Designing a minibinder against a halobacterial output domain

The target is the Halobacterial output domain-containing protein from Halobaculum halophilum.

Target sequence: MDLIQMQPSFSAEGQPDEISFTILTALSEVTQVDIANLQPPLYDAIDTDALEQLLMSADERLCVTFPYEQWVVKANSDGAVEVTPSSERR

Starting minibinder: SLEERLERELRRLGRMAAKAVGFEAEEVEKKGEVPEVVLVARARREDRAFRIRAFREDGEIHVDIEEIPLPLN

The two are predicted to dock like this:
Amino acid sequence: MDLIQMQPSFSAEGQPDEISFTILTALSEVTQVDIANLQPPLYDAIDTDALEQLLMSADERLCVTFPYEQWVVKANSDGAVEVTPSSERR
Amino acid sequence: SLEERLERELRRLGRMAAKAVGFEAEEVEKKGEVPEVVLVARARREDRAFRIRAFREDGEIHVDIEEIPLPLN
């Protein structure tokens, strides 16, 4: 059993058309790493332009969930982002 | 029907999600109690695959992207 559950969840909100920055902000908070130093780059996990197009393409609220390393990123078309440890987002 | 229209929309969104993770999706299975589309998307130049579930719940559309092990033998 992993004793260390030190990886918190984090939620951020931003402008819907800046969802990639909001994601980076949330990842920076849970990892305690400045955005410029995040590794791997976010675009290794998902094409951020394509993600923005996807989020903008539905007339209803759309929530996209994708993995990034040990994290699960949940991005909503209203600009909200939540990042949780992948061991807890099942 | 309304269900058929929802299914087409979910499939469209699922394909957009597959492109976002780097490749074109092909529909491999369709399952669910409610309208739900499940795609398996494979990287063209890598041995990676994703399962993409698209469904509507409580007035929101959800597209869940999960990396899965490539099979197989």
């Amino acid at each position: 059993m992993d004793l260390i559950q030190m990886q918190p969840s984090f939620s951020a909100e931003g402008q819907p058309d800046e969802i990639s920055f909001t994601i980076l902000t949330a990842l920076s908070e849970v990892t305690q790493v400045d955005i410029a130093n995040l590794q791997p780059p976010l675009y290794d996990a998902i094409d951020t332009d394509a993600l923005e197009q996807l989020l903008m393409s539905a007339d209803e609220r759309l929530c996209v969930t994708f993995p990034y390393e040990q994290w699960v990123v949940k991005a909503n078309s209203d600009g909200a982002v939540e990042v949780t440890p992948s061991s807890e987002r099942r | 029907s309304l269900e058929e229209r929802l299914e087409r929309e979910l499939r469209r969104l699922g394909r957009m999600a597959a492109k976002a993770v780097g490749f074109e999706a092909e529909e491999v299975e369709k399952k669910g109690e409610v309208p739900e589309v499940v795609l398996v998307a494979r990287a063209r130049r890598e041995d990676r695959a994703f399962r993409i579930r698209a469904f509507r719940e409580d007035g929101e559309i959800h597209v869940d992207i999960e990396e899965i092990p490539l099979p197989l033998n």

All structures here are modeled, and every statement about binding is a prediction drawn from them, not a measurement.

What does L70K do in a loop near the binder's C-terminus? Predicted binding is essentially unchanged. Neither leucine nor lysine makes steady contact with the target, so trading a hydrophobic side chain for a charged one seems to matter little here. The starting design stays.

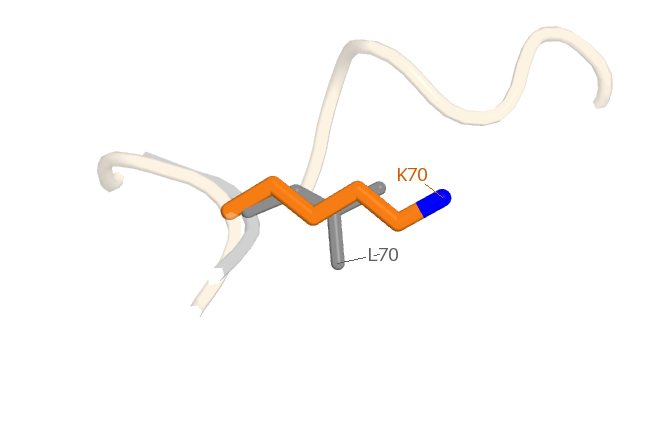
L70K, with no target residue near enough to draw; close-ups show old side chains in gray, new ones in orange and target residues in blue. Dashes in these pictures mark polar contacts in a single prediction; the text goes by what most predictions agree on, which may be fewer bonds.

How does E36D, in another binder loop, compare? It ranks about the same. The edit keeps the negative charge and shortens a side chain that has no steady target contact in either form. It is not carried forward.

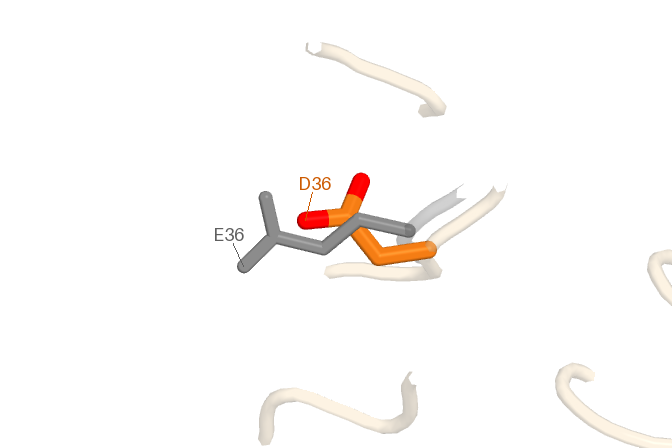
E36D, with no target residue close enough to show.

What happens with the loop edit A43G? Predicted binding is improved. Position 43 has no steady target contact before or after, but its neighbors gain some: binder R44 packs against target Y43 and hydrogen bonds to its backbone, while binder R48 hydrogen bonds to the backbone of target D44. Glycine allows backbone angles that alanine disfavors, which may help the loop settle. This variant becomes the best design so far.

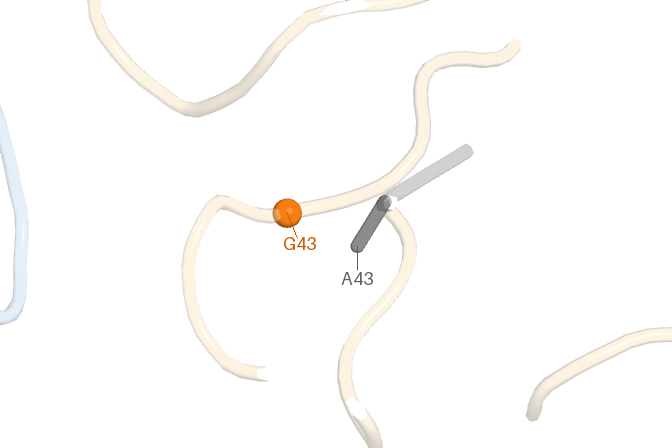
A43G, without any target residue in drawing range.

What comes of adding E7D+V40D+E46K, in the first helix, the second strand and a loop? The variant ranks better. None of these positions touches the target steadily, and binder R44 actually loses its contacts with target Y43, so the contacts do not explain the gain. An effect on the binder's fold or charge distribution is possible, but no single edit can be credited. All three join A43G in the best design so far.

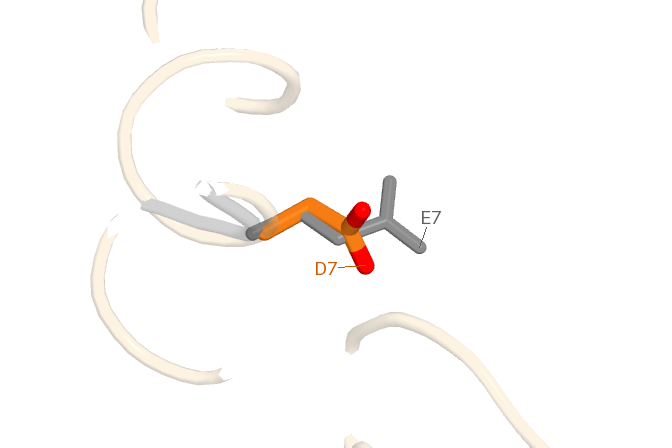
E7D, with no target residue nearby to draw.

How does M16F fare in the binder's first helix? It is predicted to bind much more weakly. Methionine lies against Q53, L54 and S57 on a target helix, whereas phenylalanine keeps Q53 and L54 but loses S57. A rigid ring probably cannot follow this surface as a flexible chain does. M16 stays.

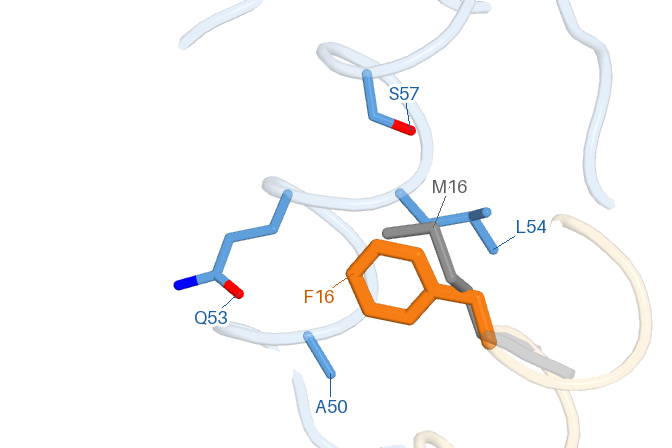
M16F with target A50, Q53, L54 and S57.

And M16I at the same position? Predicted binding is reduced, though less sharply than with phenylalanine. Isoleucine reaches only target L54, giving up Q53 and S57. Both replacements are hydrophobic, which suggests that methionine's slender, unbranched shape matters beyond its hydrophobicity. The edit is dropped.

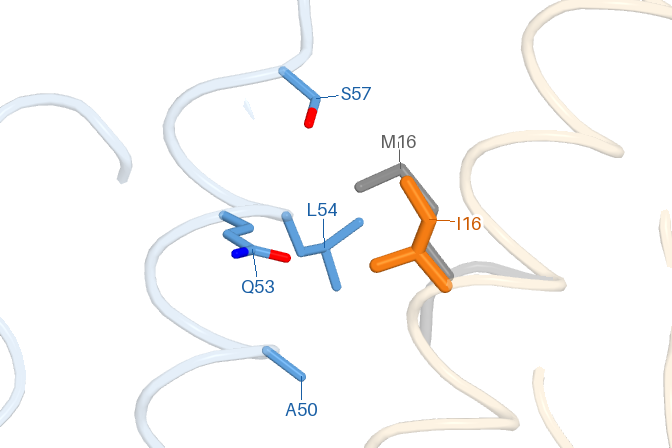
M16I beside target A50, Q53, L54 and S57.

What is the effect of L13V+A20L+E60M, spanning the first helix and fourth strand? The calculation strongly disfavors it. The shorter V13 keeps target L54 but loses A58. The larger L20 retains the backbone hydrogen bond to target D47 and the packing on A50, but trades I46 for L51. Binder M60 still lies against target R61, without glutamate's hydrogen bond to N76.

Elsewhere, binder V63 gains packing on target V64, while binder V21 loses target I46 and binder R12 loses its hydrogen bond to the backbone of target S57. The new sizes may unseat the helix, though the edits cannot be separated. None is kept.

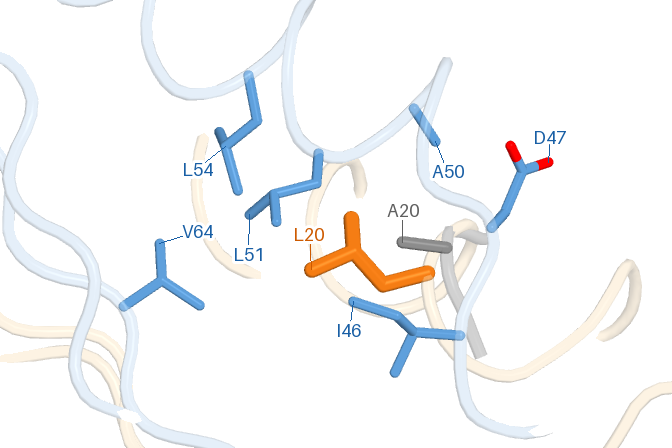
A20L among target I46, D47, A50, L51, L54 and V64.

Where do three phenylalanines, M16F+R48F+I65F, leave the design? It ranks far worse. F16 packs only on target L54, and F48 lacks even the arginine's faint loop contact with target D44 and A45. In the fourth strand, F65 keeps the backbone hydrogen bond to target T65 and the packing on F66, exchanging P67 for I46 and V64. Binder R12 again loses target S57, and binder L13 moves from target A58 to L62. M16F was already strongly unfavorable alone, so this says little about the other edits. The variant is set aside.

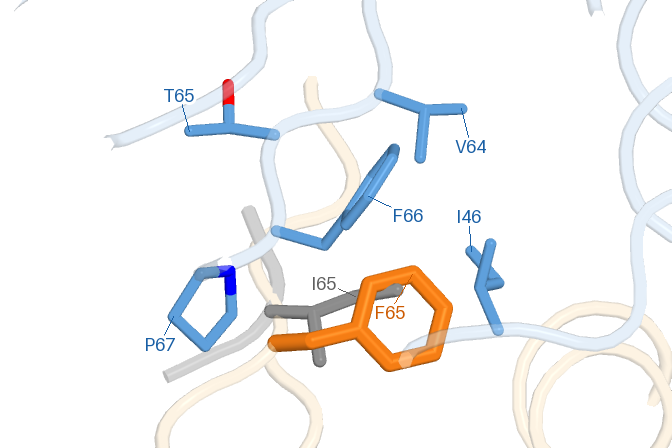
I65F with target I46, V64, T65, F66 and P67.

How does the calculation treat A17M+V63G+D64F? The combination is computed to be unfavorable. In the helix, M17 packs on target L54, which alanine only grazed. In the fourth strand, G63 preserves the backbone hydrogen bonds to target C63 and T65, while F64 replaces aspartate's hydrogen bond to T65 with packing. Binder I61 loses its packing on target E60, and binder E9 approaches the like-charged target D59. Glycine tends to destabilize strands, and that or the lost hydrogen bond could outweigh the added packing. The best design so far stands.

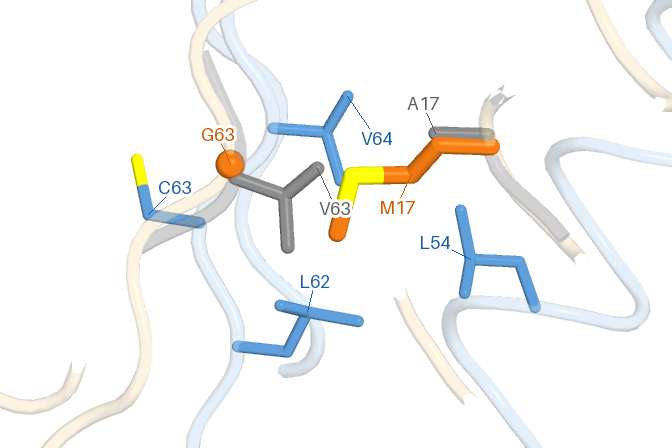
V63G and A17M with target L54, L62, C63 and V64.

What follows from V21N+R56K+E60V? Predicted binding is greatly reduced. In the helix, valine packed on target I46, while polar N21 only brushes it and A45. In the third strand, K56 keeps the salt bridge to target E60 but not arginine's packing against it. Binder V60 stays on target R61 and cannot hydrogen bond to N76. Binder R12 and L13 also lose target S57 and A58, respectively. Poorer cover for the hydrophobic I46 is one plausible cause among several, and the edits are discarded.

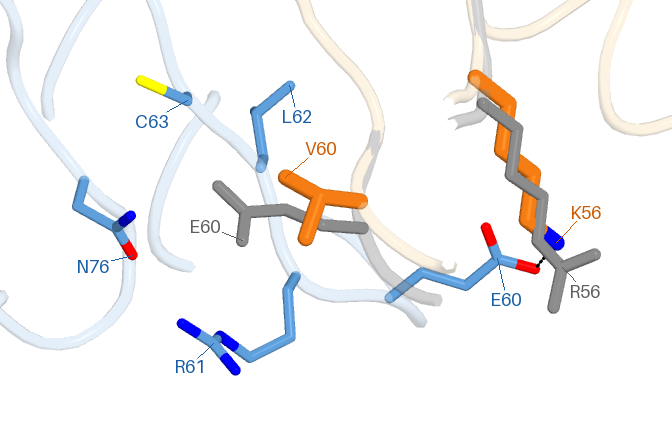
E60V and R56K with target E60, R61, L62, C63 and N76.

What about the binder edit E60Q by itself? Predicted binding is about the same. Glutamine packs on target R61 as glutamate does, but the hydrogen bond to target N76 disappears. Neither that bond nor the negative charge seems essential, so their loss is unlikely to explain the earlier variants containing E60M or E60V on its own. Glutamate is retained.

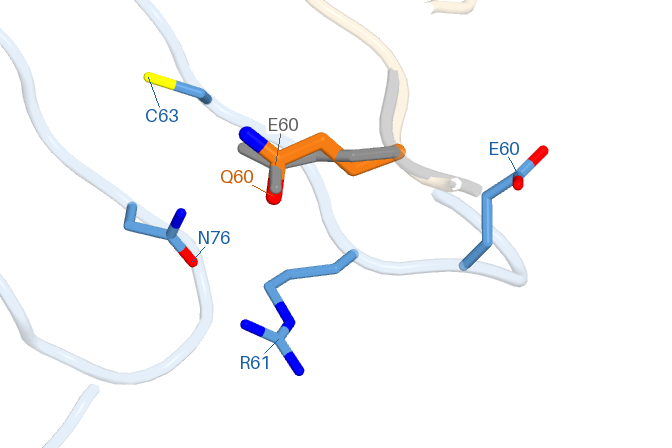
E60Q near target E60, R61, C63 and N76.

How does L13V+A17F+G59F turn out? This variant is predicted to bind far more weakly. V13 keeps target L54 and trades A58 for L62, and F17 reaches target I46, L51 and L54. In a loop, F59 loses glycine's slight contact with target E60. The whole binder shifts, with M16 losing target Q53 and S57 and A20 losing target I46. The ring at 17 may gain its contacts by displacing the helix, although the other edits could contribute. None is carried forward.

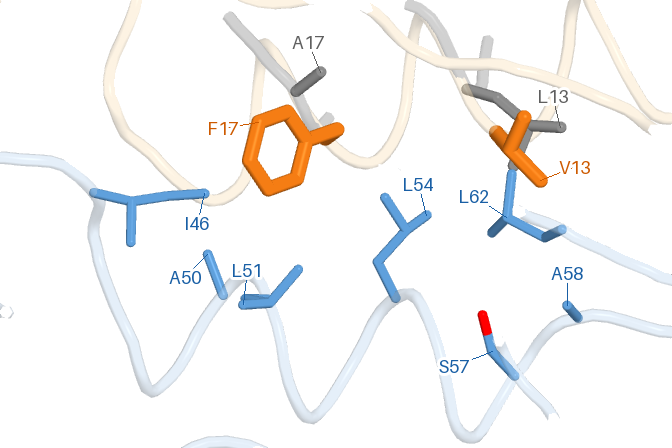
L13V and A17F with target I46, A50, L51, L54, S57, A58 and L62.

What does R12Q do in the first helix? It ranks worse. Arginine hydrogen bonds to the backbone of target S57, whereas glutamine makes no steady contact. Arginine's reach and positive charge probably suit a backbone carbonyl near the end of the target helix. R12 stays.

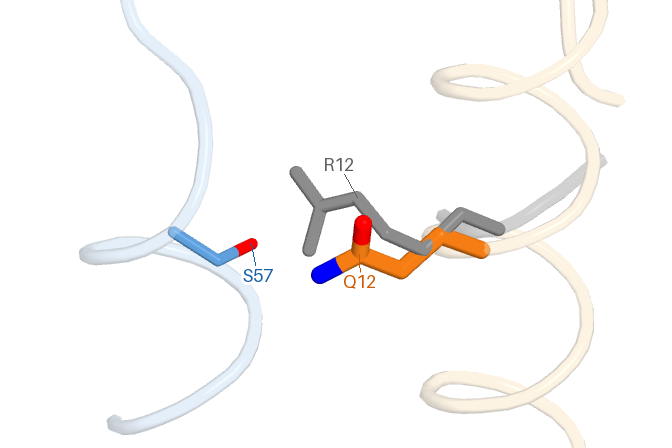
R12Q with target S57.

What is the result of R12V+M16I+F50Y? It is computed to be strongly unfavorable. V12 cannot make the hydrogen bond to target S57, and I16 again touches only target L54. In the third strand, Y50 packs on target P67, which phenylalanine hardly met. Binder R45 and K46 gain contacts around target Y43 and D44, but binder L13, R56 and D64 lose contacts with target A58, E60 and T65, respectively. The outcome fits the single edits at 12 and 16 and leaves the value of F50Y open. The variant is not adopted.

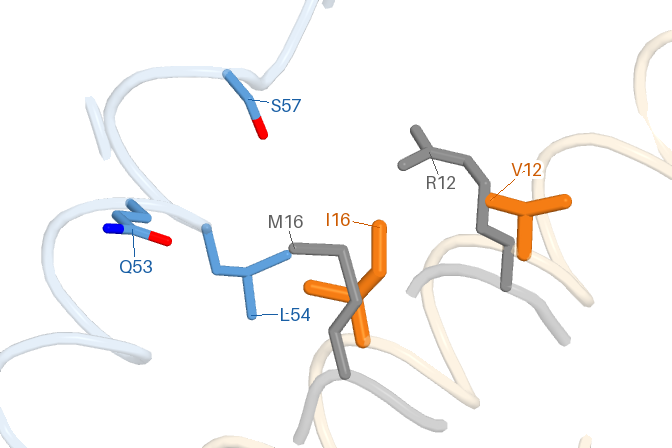
M16I and R12V with target Q53, L54 and S57.

What if D40V+G43A+K46E restores three starting residues? Predicted binding is sharply reduced. None of the positions has steady target contact in either form, and the only contact lost is between binder I65 and target P67, which hardly explains so large a drop. This strand and loop region seems to matter indirectly, in line with the earlier gain from A43G. D40, G43 and K46 remain.

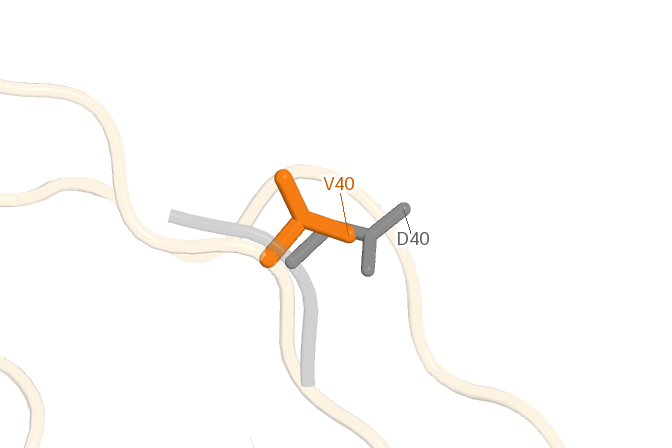
D40V, with no target residue close enough to appear.

How does A17L+E60D+D64N rank? It ranks much worse. L17 packs on target L54 and V64, beyond alanine's light touch. Binder D60 keeps its packing on target R61 and adds a salt bridge to it, but loses N76. N64 only grazes target T65, to which aspartate hydrogen bonded. Meanwhile binder R12, L13 and M16 lose target S57, A58 and Q53, respectively. A larger residue at 17 may again disturb the helix, but it is never tested alone. These edits are dropped.

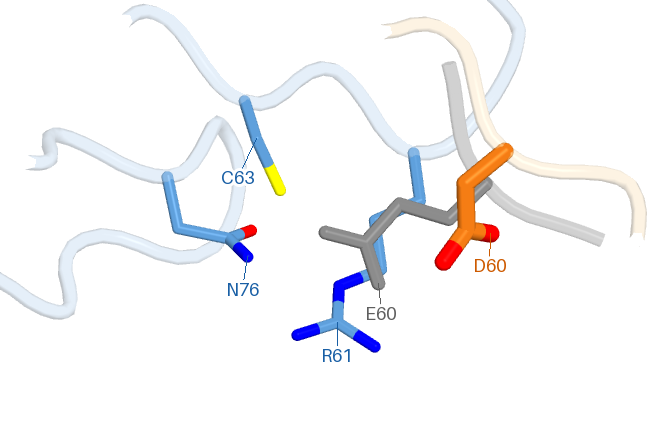
E60D with target R61, C63 and N76.

The best design overall carries E7D+V40D+A43G+E46K. It ranks far better than the start and has a confidently predicted interface, although none of its edited residues steadily touches the target.

Final sequence: SLEERLDRELRRLGRMAAKAVGFEAEEVEKKGEVPEVVLDARGRRKDRAFRIRAFREDGEIHVDIEEIPLPLN

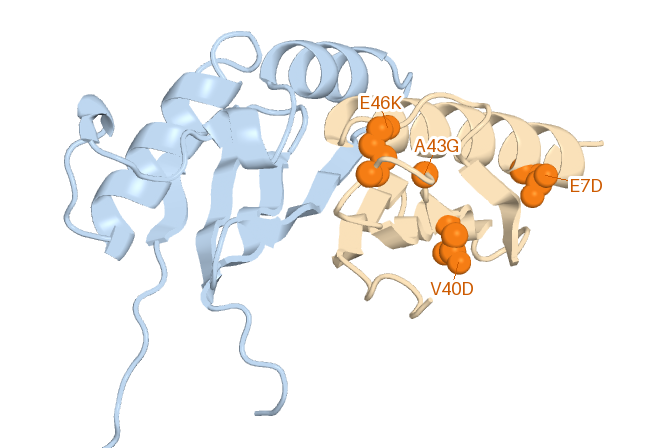
The final complex, with the target in pale blue, the binder in pale orange and side chains that differ from the start as orange spheres.

For this target, the predictions favor a binder that lays a helix against the target's I46 to A58 stretch and pairs a strand with its R61 to T65 stretch. On the helix, single edits support a long hydrogen bond donor, R12, for the backbone of target S57, and a flexible hydrophobic chain, M16, across target Q53, L54 and S57. Combined edits suggest, less firmly, keeping L13 against target L54 and A58, small alanines at 17 and 20, and hydrophobic V21 against target I46.

On the strand, binder I61, V63 and I65 supply backbone hydrogen bonds, with I61 also packing on target E60 and L62, and I65 on target F66 and P67. Binder D64 hydrogen bonds to target T65, and neighboring-strand R56 forms a salt bridge with target E60. Binder position 60 accepts glutamate or glutamine against target R61. Away from direct contact, the calculation favors G43 and, as a group, D7, D40 and K46. It disfavors a ring or a branched isoleucine at 16, shorter replacements for R12, and the tested combinations that add bulk at 17 or 20, even when they create new contacts.